The target is the Streptomyces killer toxin-like beta/gamma crystallin domain-containing protein.

Target sequence: MNGSIARRALRFAGVTGVALAATVATALPAHAINRVDCGERSDFLYFEVDGVNPCFANAGTIDVAIYGVGWMNTGNNEVSFTYRTVLGGPQWDWGRLPKWYAFDLGLASGSPSGKVHKIERITIY

Starting minibinder sequence: DFEEEALRLLREAGLSEEHPQYEIVFGLMVQPLEQIPKFSREDKELIVESQRRQFSKEPDPEVRAVLEELADRLEERFLRQ

This is the structural model for those sequences.
């Protein structure tokens, strides 16, 4: 029960219920974080998934349901987010990450599958 | 080979698995090159610069020197194209 599982326990997050994917995440004039098409831009907050990779822009906090995450790049954003490594597991968080900070979130989280099971809440500062 | 060297340097720096940088450096340094996303060269330069800024914040000068060496190796690996 030690090793990588113990490392993950040091980043405690509460165990909470299931969050539903947001159907509307439109930018508000001042501080609205929203999901955007990544397109050819590399300056968005980026998550690598199977299928269409989600990207995010603008400051704010949004509840999401992003599954099976590998790499992450903060792009031109300082961000934090909450996540779970396994279905039914505790919620963890990555505290404020700097701009242009990229790594394999699945490996760094210690997920048994090598992928983050679910990202649940994103904050761009 | 690169993976073994990076892990050895982390151990020599005294970075425990509980250190904030360990997990992130692990995810950057030990993956095979073919599994690293195809970032543009400009993006790779920004990512390496961001890592160096985080490493420079390490208060222990002996650990910081090893992190700076790891940043050099990260730069070589990411910009090798």
């Amino acid at each position: 029960m030690n090793g990588s599982i113990a490392r993950r326990a040091l980043r405690f997050a509460g165990v909470t219920g299931v969050a539903l994917a947001a159907t509307v995440a439109t930018a508000l004039p001042a501080h609205a974080i929203n999901r955007v098409d990544c397109g050819e831009r590399s300056d968005f907050l980026y998550f690598e998934v199977d299928g269409v990779n989600p990207c995010f822009a603008n400051a704010g906090t949004i509840d999401v349901a992003i599954y099976g995450v590998g790499w992450m790049n903060t792009g031109n954003n300082e961000v934090s987010f909450t996540y779970r490594t396994v279905l039914g597991g505790p919620q963890w968080d990555w505290g404020r990450l700097p701009k242009w900070y990229a790594f394999d979130l699945g490996l760094a989280s210690g997920s048994p599958s090598g992928k983050v099971h679910k990202i649940e809440r994103i904050t761009i500062y | 080979d690169f993976e073994e060297e990076a892990l050895r340097l982390l151990r020599e720096a005294g970075l425990s698995e509980e250190h904030p940088q360990y997990e992130i450096v692990f995810g950057l340094m030990v993956q095979p090159l073919e599994q690293i996303p195809k970032f543009s060269r400009e993006d790779k330069e920004l990512i390496v610069e961001s890592q160096r800024r985080q490493f420079s914040k390490e208060p222990d000068p002996e650990v910081r020197a090893v992190l700076e060496e790891l940043a050099d190796r990260l730069e070589e690996r990411f910009l090798r194209q």

All structures and effects on binding described here are computed rather than measured, each verdict reflecting how a predicted interface was rated.

Replacing I with V at position 24 of the binder has a negative predicted effect, and the starting design remains the current lead. Both side chains reach from helix 2 to the target's aromatic W94, Y101 and F103. Valine is one carbon smaller, but the unchanged contacts do not explain the decline.

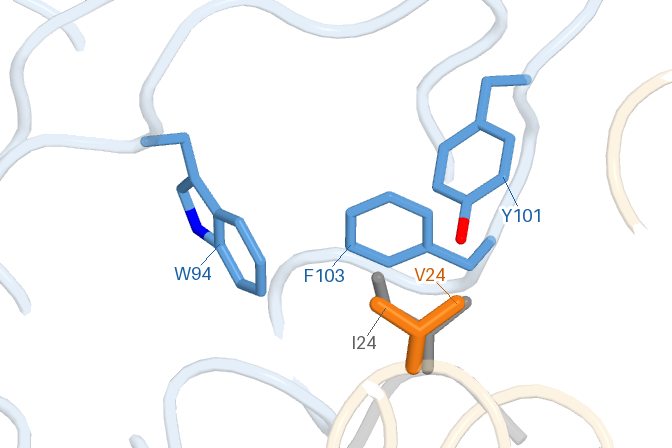
I to V at binder position 24 beside target W94, Y101 and F103, with the old side chain gray, the new one orange and target residues blue. Throughout, dashed lines are the polar contacts of just the one model drawn; only those that persist from model to model count as bonds in the text.

A mutant combining E to D at position 18, H to N at position 19 and Q to R at position 54 is predicted to bind far worse. Of the original residues, only Q54 in helix 3 holds steady contacts, lying against target P98 and Y101. A longer, charged arginine may fit poorly there, but the mutant cannot be placed reliably and any of the replacements could be responsible.

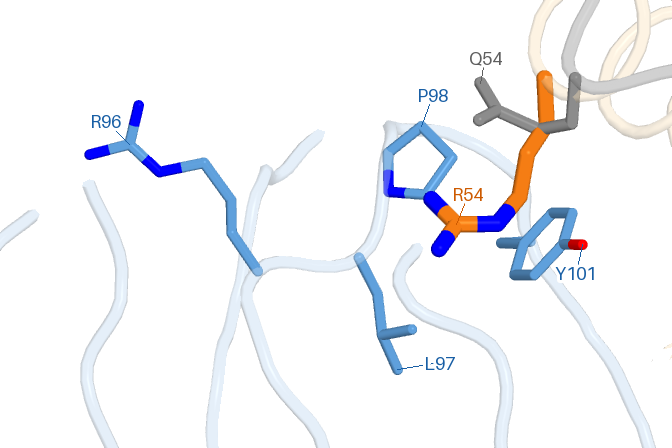
Q to R at position 54, overlaid on the earlier pose, with target R96, L97, P98 and Y101.

With Q to I at position 35, predicted affinity falls sharply. This glutamine in the binder's loop only grazes target W71, yet with isoleucine no dependable binding arrangement emerges. So faint a contact hardly explains the loss; perhaps the loop's shape depends on a polar residue here.

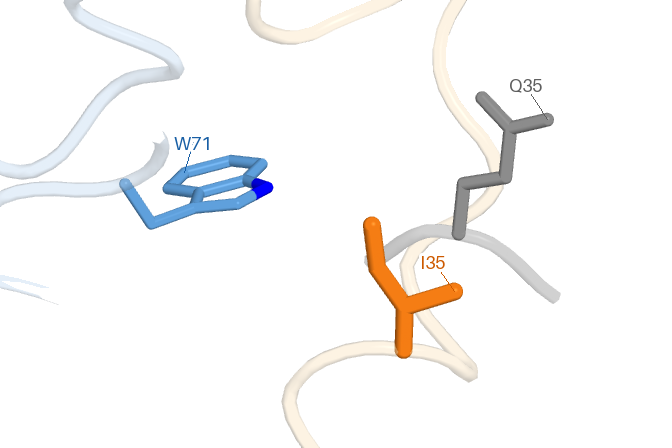
Q to I at position 35, near target W71.

The replacement of E to K at position 23 strengthens predicted binding, and this mutant becomes the current lead. The glutamate in helix 2 forms a salt bridge with target R8 and touches W94 and A108, whereas lysine keeps only the A108 contact. These losses do not explain the gain, but they suggest that the salt bridge is dispensable.

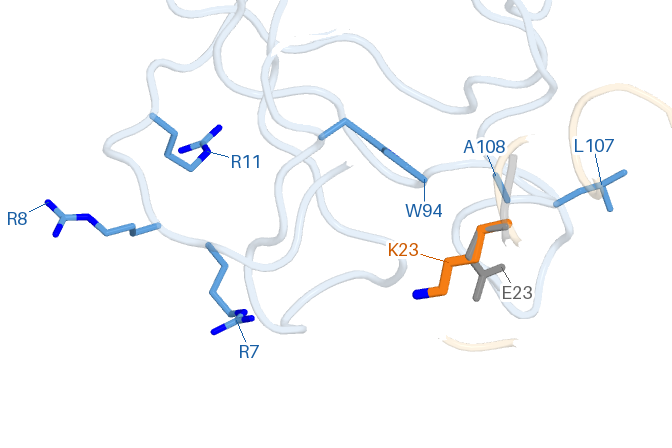
E to K at position 23, with target R7, R8, R11, W94, L107 and A108.

Predicted binding is much weaker for Q to F at position 31, D to Q at position 43 and Q to L at position 51 together. In the current lead, Q31 rests against target W71 and L107, while D43 and Q51 hydrogen-bond to target S42 and Y101, respectively. The mutant's placement is uncertain. Leucine's side chain cannot supply the bond to Y101, which is one possible cost among several.

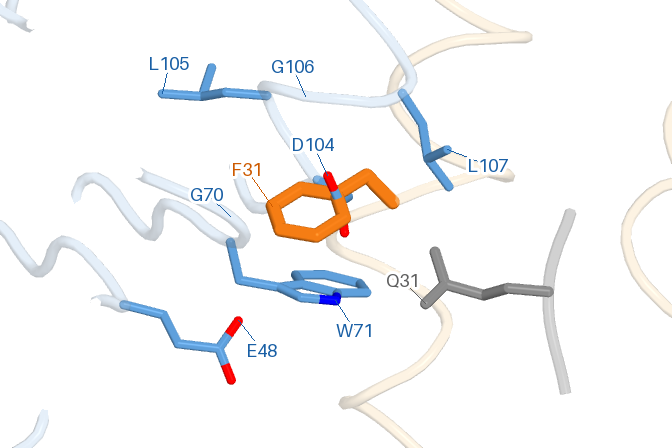
Q to F at position 31, overlaid on the earlier pose, with target residues including W71, D104 and L107.

Pairing F to D at position 26 with Q to M at position 31 gives a mutant far inferior by the score. Binder F26 and Q31 both meet target L107, and without them no trustworthy complex is modelled. Aspartate is a poor partner for a leucine, and methionine lacks glutamine's amide, so either replacement could contribute.

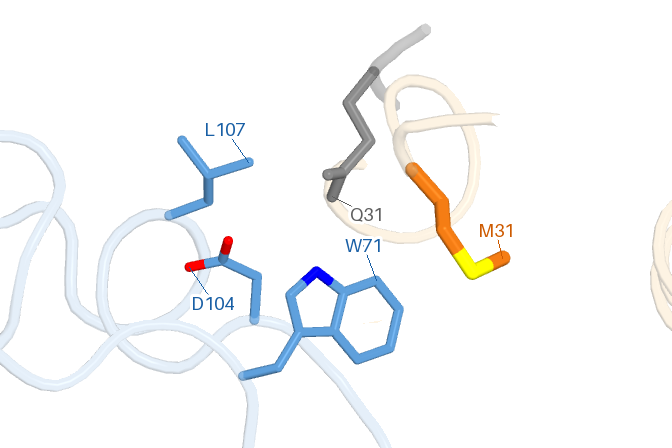
Q to M at position 31, overlaid on the earlier pose, with target W71, D104 and L107.

For K to I at position 23, F to D at position 26 and E to K at position 58, the predicted effect is strongly negative. Binder K23 and F26 lie against the target's helical A108 and L107, respectively, while binder E58 has no lasting partner. The new contacts cannot be read with confidence. Aspartate at position 26 again accompanies a large loss, although it is never tested alone.

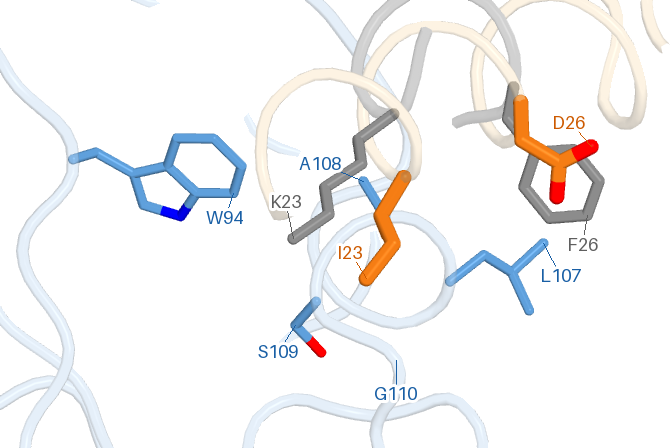
K to I at position 23 and F to D at position 26, with target residues including W94, L107 and A108.

The mutant with L to F at position 28 is predicted to bind worse. In the current lead, this helix 2 leucine contacts target W71; phenylalanine retains that contact and also reaches target F103. An added contact need not mean a better fit, and the rigid ring may suit this space less well than leucine does.

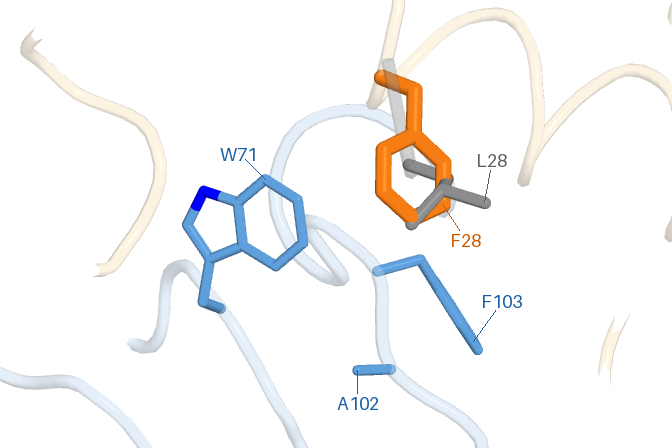
L to F at position 28, facing target W71, A102 and F103.

Combining Q to F at position 35 with D to Y at position 43 makes predicted affinity fall steeply. Binder Q35 skims target W71, and binder D43 hydrogen-bonds to target S42 while leaning on W100. With both polar residues turned into bulky aromatics, the binder finds no convincing position. Disruption of the S42 bond may contribute, but this pair cannot establish that.

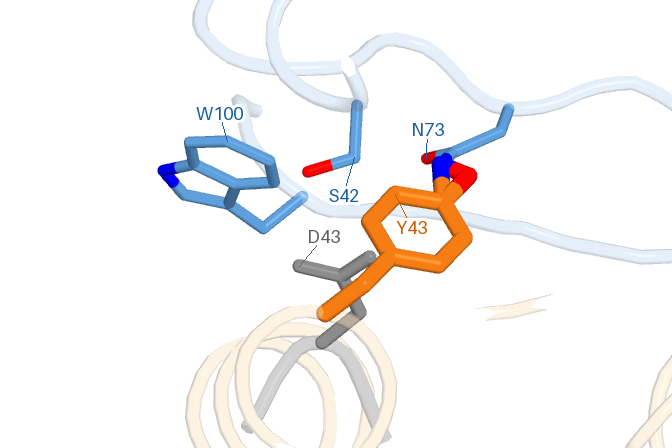
D to Y at position 43, with target S42, N73 and W100.

Together, G to A at position 27 and L to H at position 28 give far weaker predicted binding. Binder G27 comes close enough to target D104 for a hydrogen bond between their backbones, and binder L28 lies against target W71. The mutant's geometry is unresolved, but an added methyl group could obstruct that close approach, and histidine would bring polarity into a nonpolar contact.

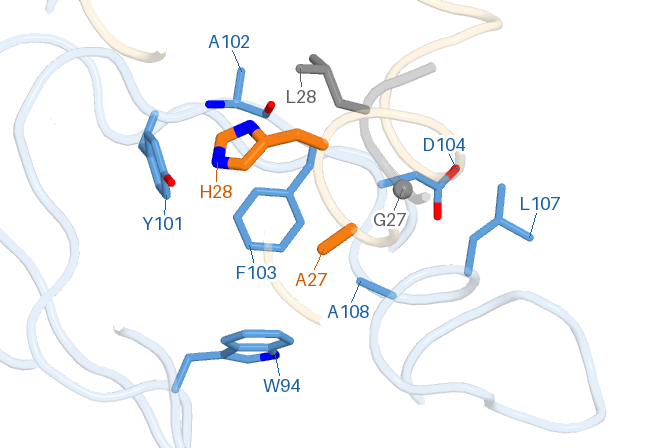
G to A at position 27 and L to H at position 28, overlaid on the earlier pose, with target residues including A102, F103 and D104.

A mutant carrying H to Y at position 19 and I to M at position 47 is greatly inferior by the score. Position 19 has no steady target partner in either form, and methionine touches target A102 just as isoleucine does. Elsewhere, however, binder P37 loses its contact with target W71. The cost may therefore be indirect, and it cannot be assigned to either replacement.

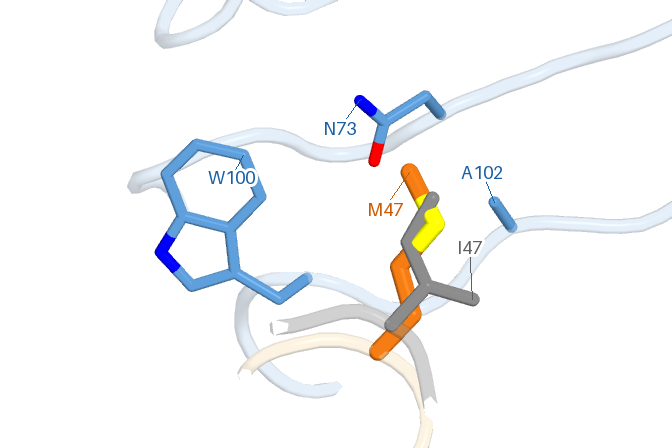
I to M at position 47, with target N73, W100 and A102.

On its own, Q to F at position 35 has a large negative predicted effect. Phenylalanine engages target W71 and A102, where glutamine only brushes W71, but the binder shifts and its L28 and P37 both lose W71. The new ring seems to gain its contacts at the expense of the existing arrangement around that tryptophan.

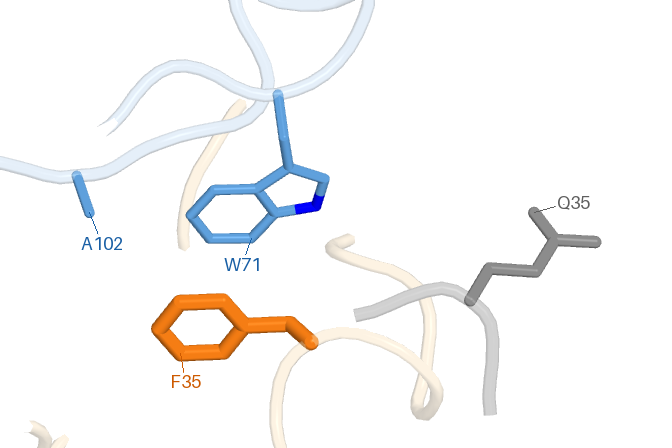
Q to F at position 35, with the old binder overlaid on the new pose beside target W71 and A102.

With I to V at position 24 and I to V at position 36, predicted affinity rises, and this mutant becomes the current lead, retaining K23. Binder V24 still meets target W94, Y101 and F103, and binder V36 in the loop still meets target W71, so the contacts offer no explanation. Valine at position 24 is unfavorable in the starting design. The difference may come from V36, from the neighboring K23 or from their combination.

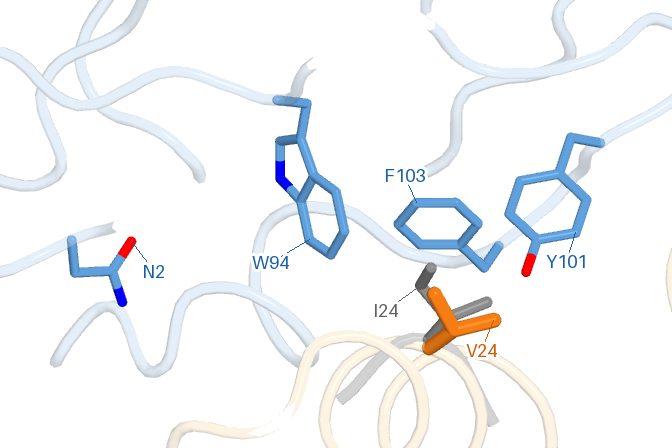
I to V at position 24, with target N2, W94, Y101 and F103.

The mutant with F to I at position 26 and P to L at position 37 is predicted to bind much worse. Binder F26 and P37 contact target L107 and W71, respectively; afterward, isoleucine only grazes target A108 and leucine has no stable partner. The binder moves, bringing its V30 against target L107 but separating its Q21, L28 and Q31 from target Y101, W71 and L107, in that order. Losing either the broad ring or proline's rigidity could drive this rearrangement.

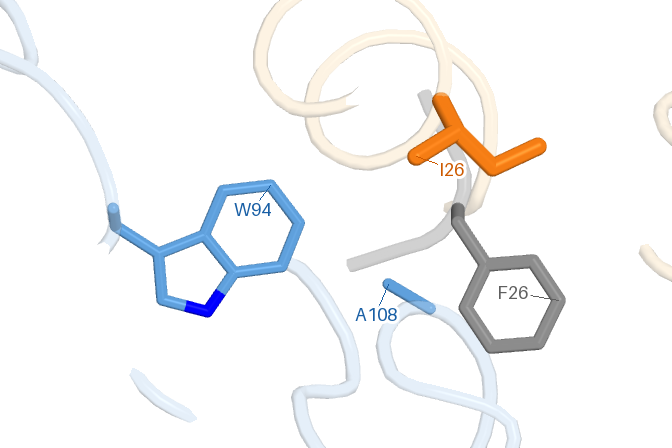
F to I at position 26, with the old binder overlaid on the new pose beside target W94 and A108.

Predicted binding becomes far weaker with P to G at position 32. This proline makes no persistent contact with the target, yet the glycine mutant has no reliable docking position. Proline restricts a backbone and glycine frees it, so P32 plausibly organizes the binder loop that presents Q31, V36 and P37 to target W71.

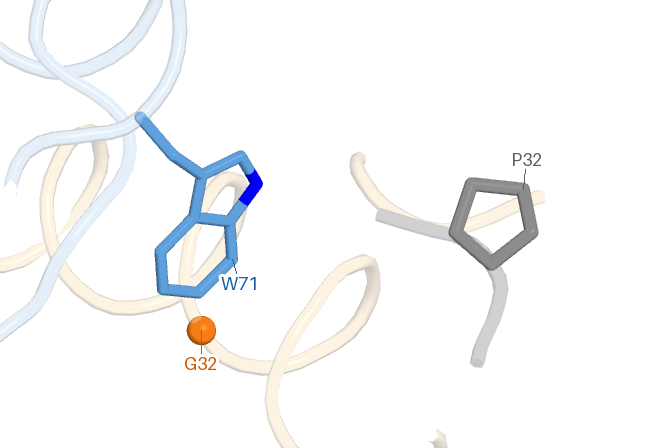
P to G at position 32, overlaid on the earlier pose, with target W71.

Introducing K to I at position 23 alongside D to L at position 43 lowers predicted affinity greatly. In the current lead, K23 touches target W94 and A108, while D43 bonds to target S42 and touches W100. Both charges give way to hydrocarbon, and the modelled complex becomes uncertain. Like the other mutants that alter D43, this one does not isolate its role.

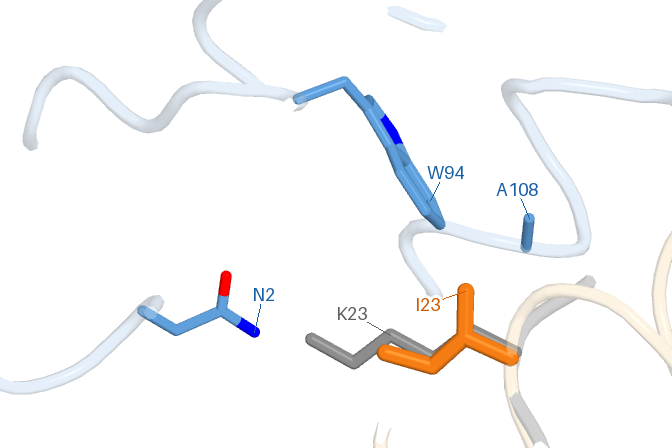
K to I at position 23, overlaid on the earlier pose, with target N2, W94 and A108.

The predicted effect of L to R at position 7, V to I at position 48 and E to N at position 58 is positive, and all three pass into the current lead. These sites, in helix 1, helix 3 and a loop, have no steady target contacts before or after. Elsewhere, binder P20 gains contact with target W94, and binder Q31 touches and hydrogen-bonds to target D104. Meanwhile, binder Q21 loses its bond to target Y101, and binder K23 and F26 part from target W94 and L107. The replacements may adjust how the helices sit together, though none can be credited individually.

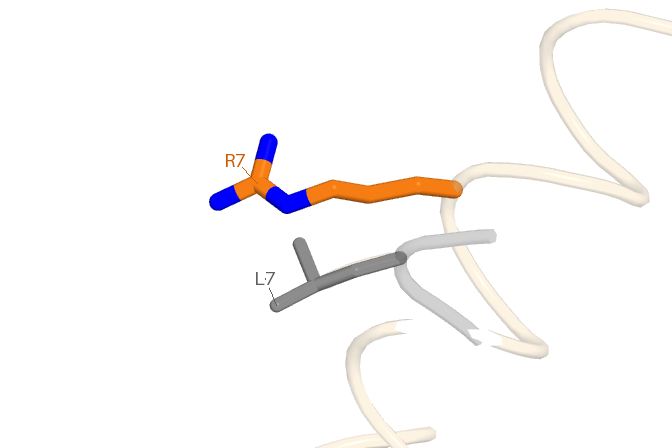
L to R at position 7, with no target residue near enough to be drawn.

A mutant with V to F at position 24, L to Y at position 28 and P to Y at position 37 is far inferior by the score. Binder V24 nestles among target W94, Y101 and F103, binder L28 spans target W71 and F103, and binder P37 also meets W71. No credible arrangement is found for the mutant. Three added rings probably crowd a surface already rich in large aromatic side chains.

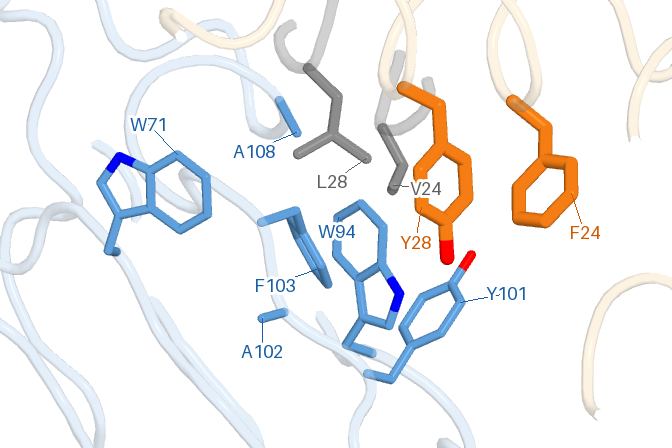
V to F at position 24 and L to Y at position 28, overlaid on the earlier pose, with target residues including W71, W94, Y101 and F103.

With Q to L at position 35, the mutant is predicted to bind far worse. In the current lead, Q35 makes a backbone hydrogen bond to target W71; with leucine, the binder's placement is in doubt. Leucine could in principle keep a backbone bond, so the effect may be indirect. Isoleucine, phenylalanine and leucine differ in shape but each causes a large loss here, suggesting that glutamine's polarity matters.

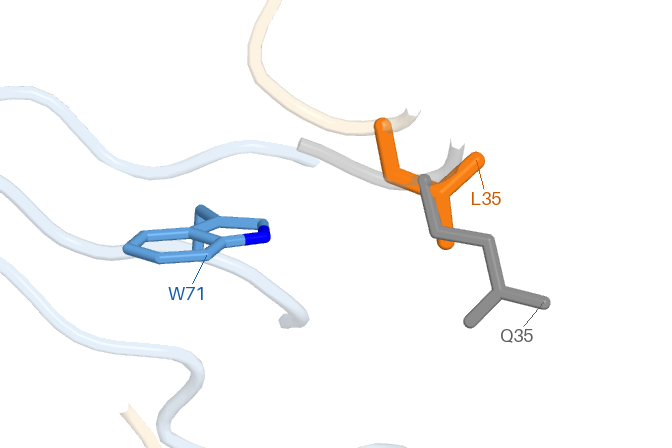
Q to L at position 35, beside target W71.

The best design overall carries L to R at position 7, E to K at position 23, I to V at positions 24 and 36, V to I at position 48 and E to N at position 58. Its predicted binding is far stronger than that of the starting design, and its interface is modelled with confidence.

Final sequence: DFEEEARRLLREAGLSEEHPQYKVVFGLMVQPLEQVPKFSREDKELIIESQRRQFSKNPDPEVRAVLEELADRLEERFLRQ

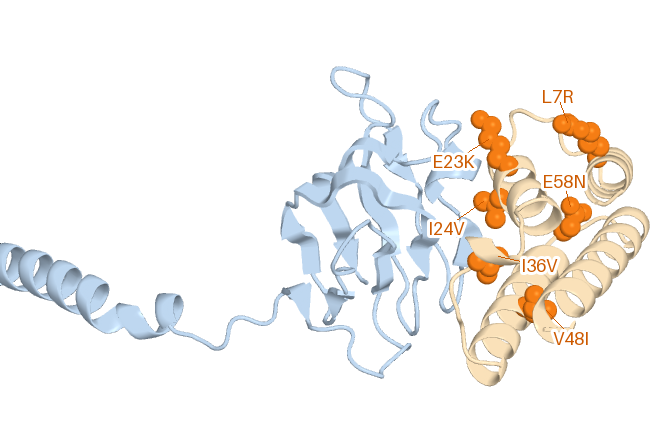
The whole final complex, with the target pale blue, the binder pale orange and side chains that differ from the start shown as orange spheres.

The predictions favor a binder that meets this target's aromatic surface with modestly sized nonpolar side chains. In helix 2, V24 sits among target W94, Y101 and F103, and L28 bridges target W71 and F103. Nearby on the binder, P20 touches target W94, and lysine is preferred to glutamate at position 23. The following loop surrounds target W71 with nonpolar V36, P37 and F39 and with hydrogen bonds from Q31 and Q35, and Q31 also bonds to target D104. From helix 3, L46, I47, Q51 and Q54 cover target P98 and W100 to A102, while the binder's small polar D43 and S50 bond to target S42 and to the backbone of target K99 and W100, respectively. Support for these helix 3 residues comes from modelled contacts and, for some, from combined replacements.

The clearest things to avoid in the binder are a hydrophobic residue at position 35, glycine in place of P32 and phenylalanine at position 28. Combined replacements also caution, less conclusively, against disturbing F26, G27, Q31, P37 or D43. Overall, the predictions favor compact side chains against the target's rings and a well-ordered loop around target W71 over extra bulk.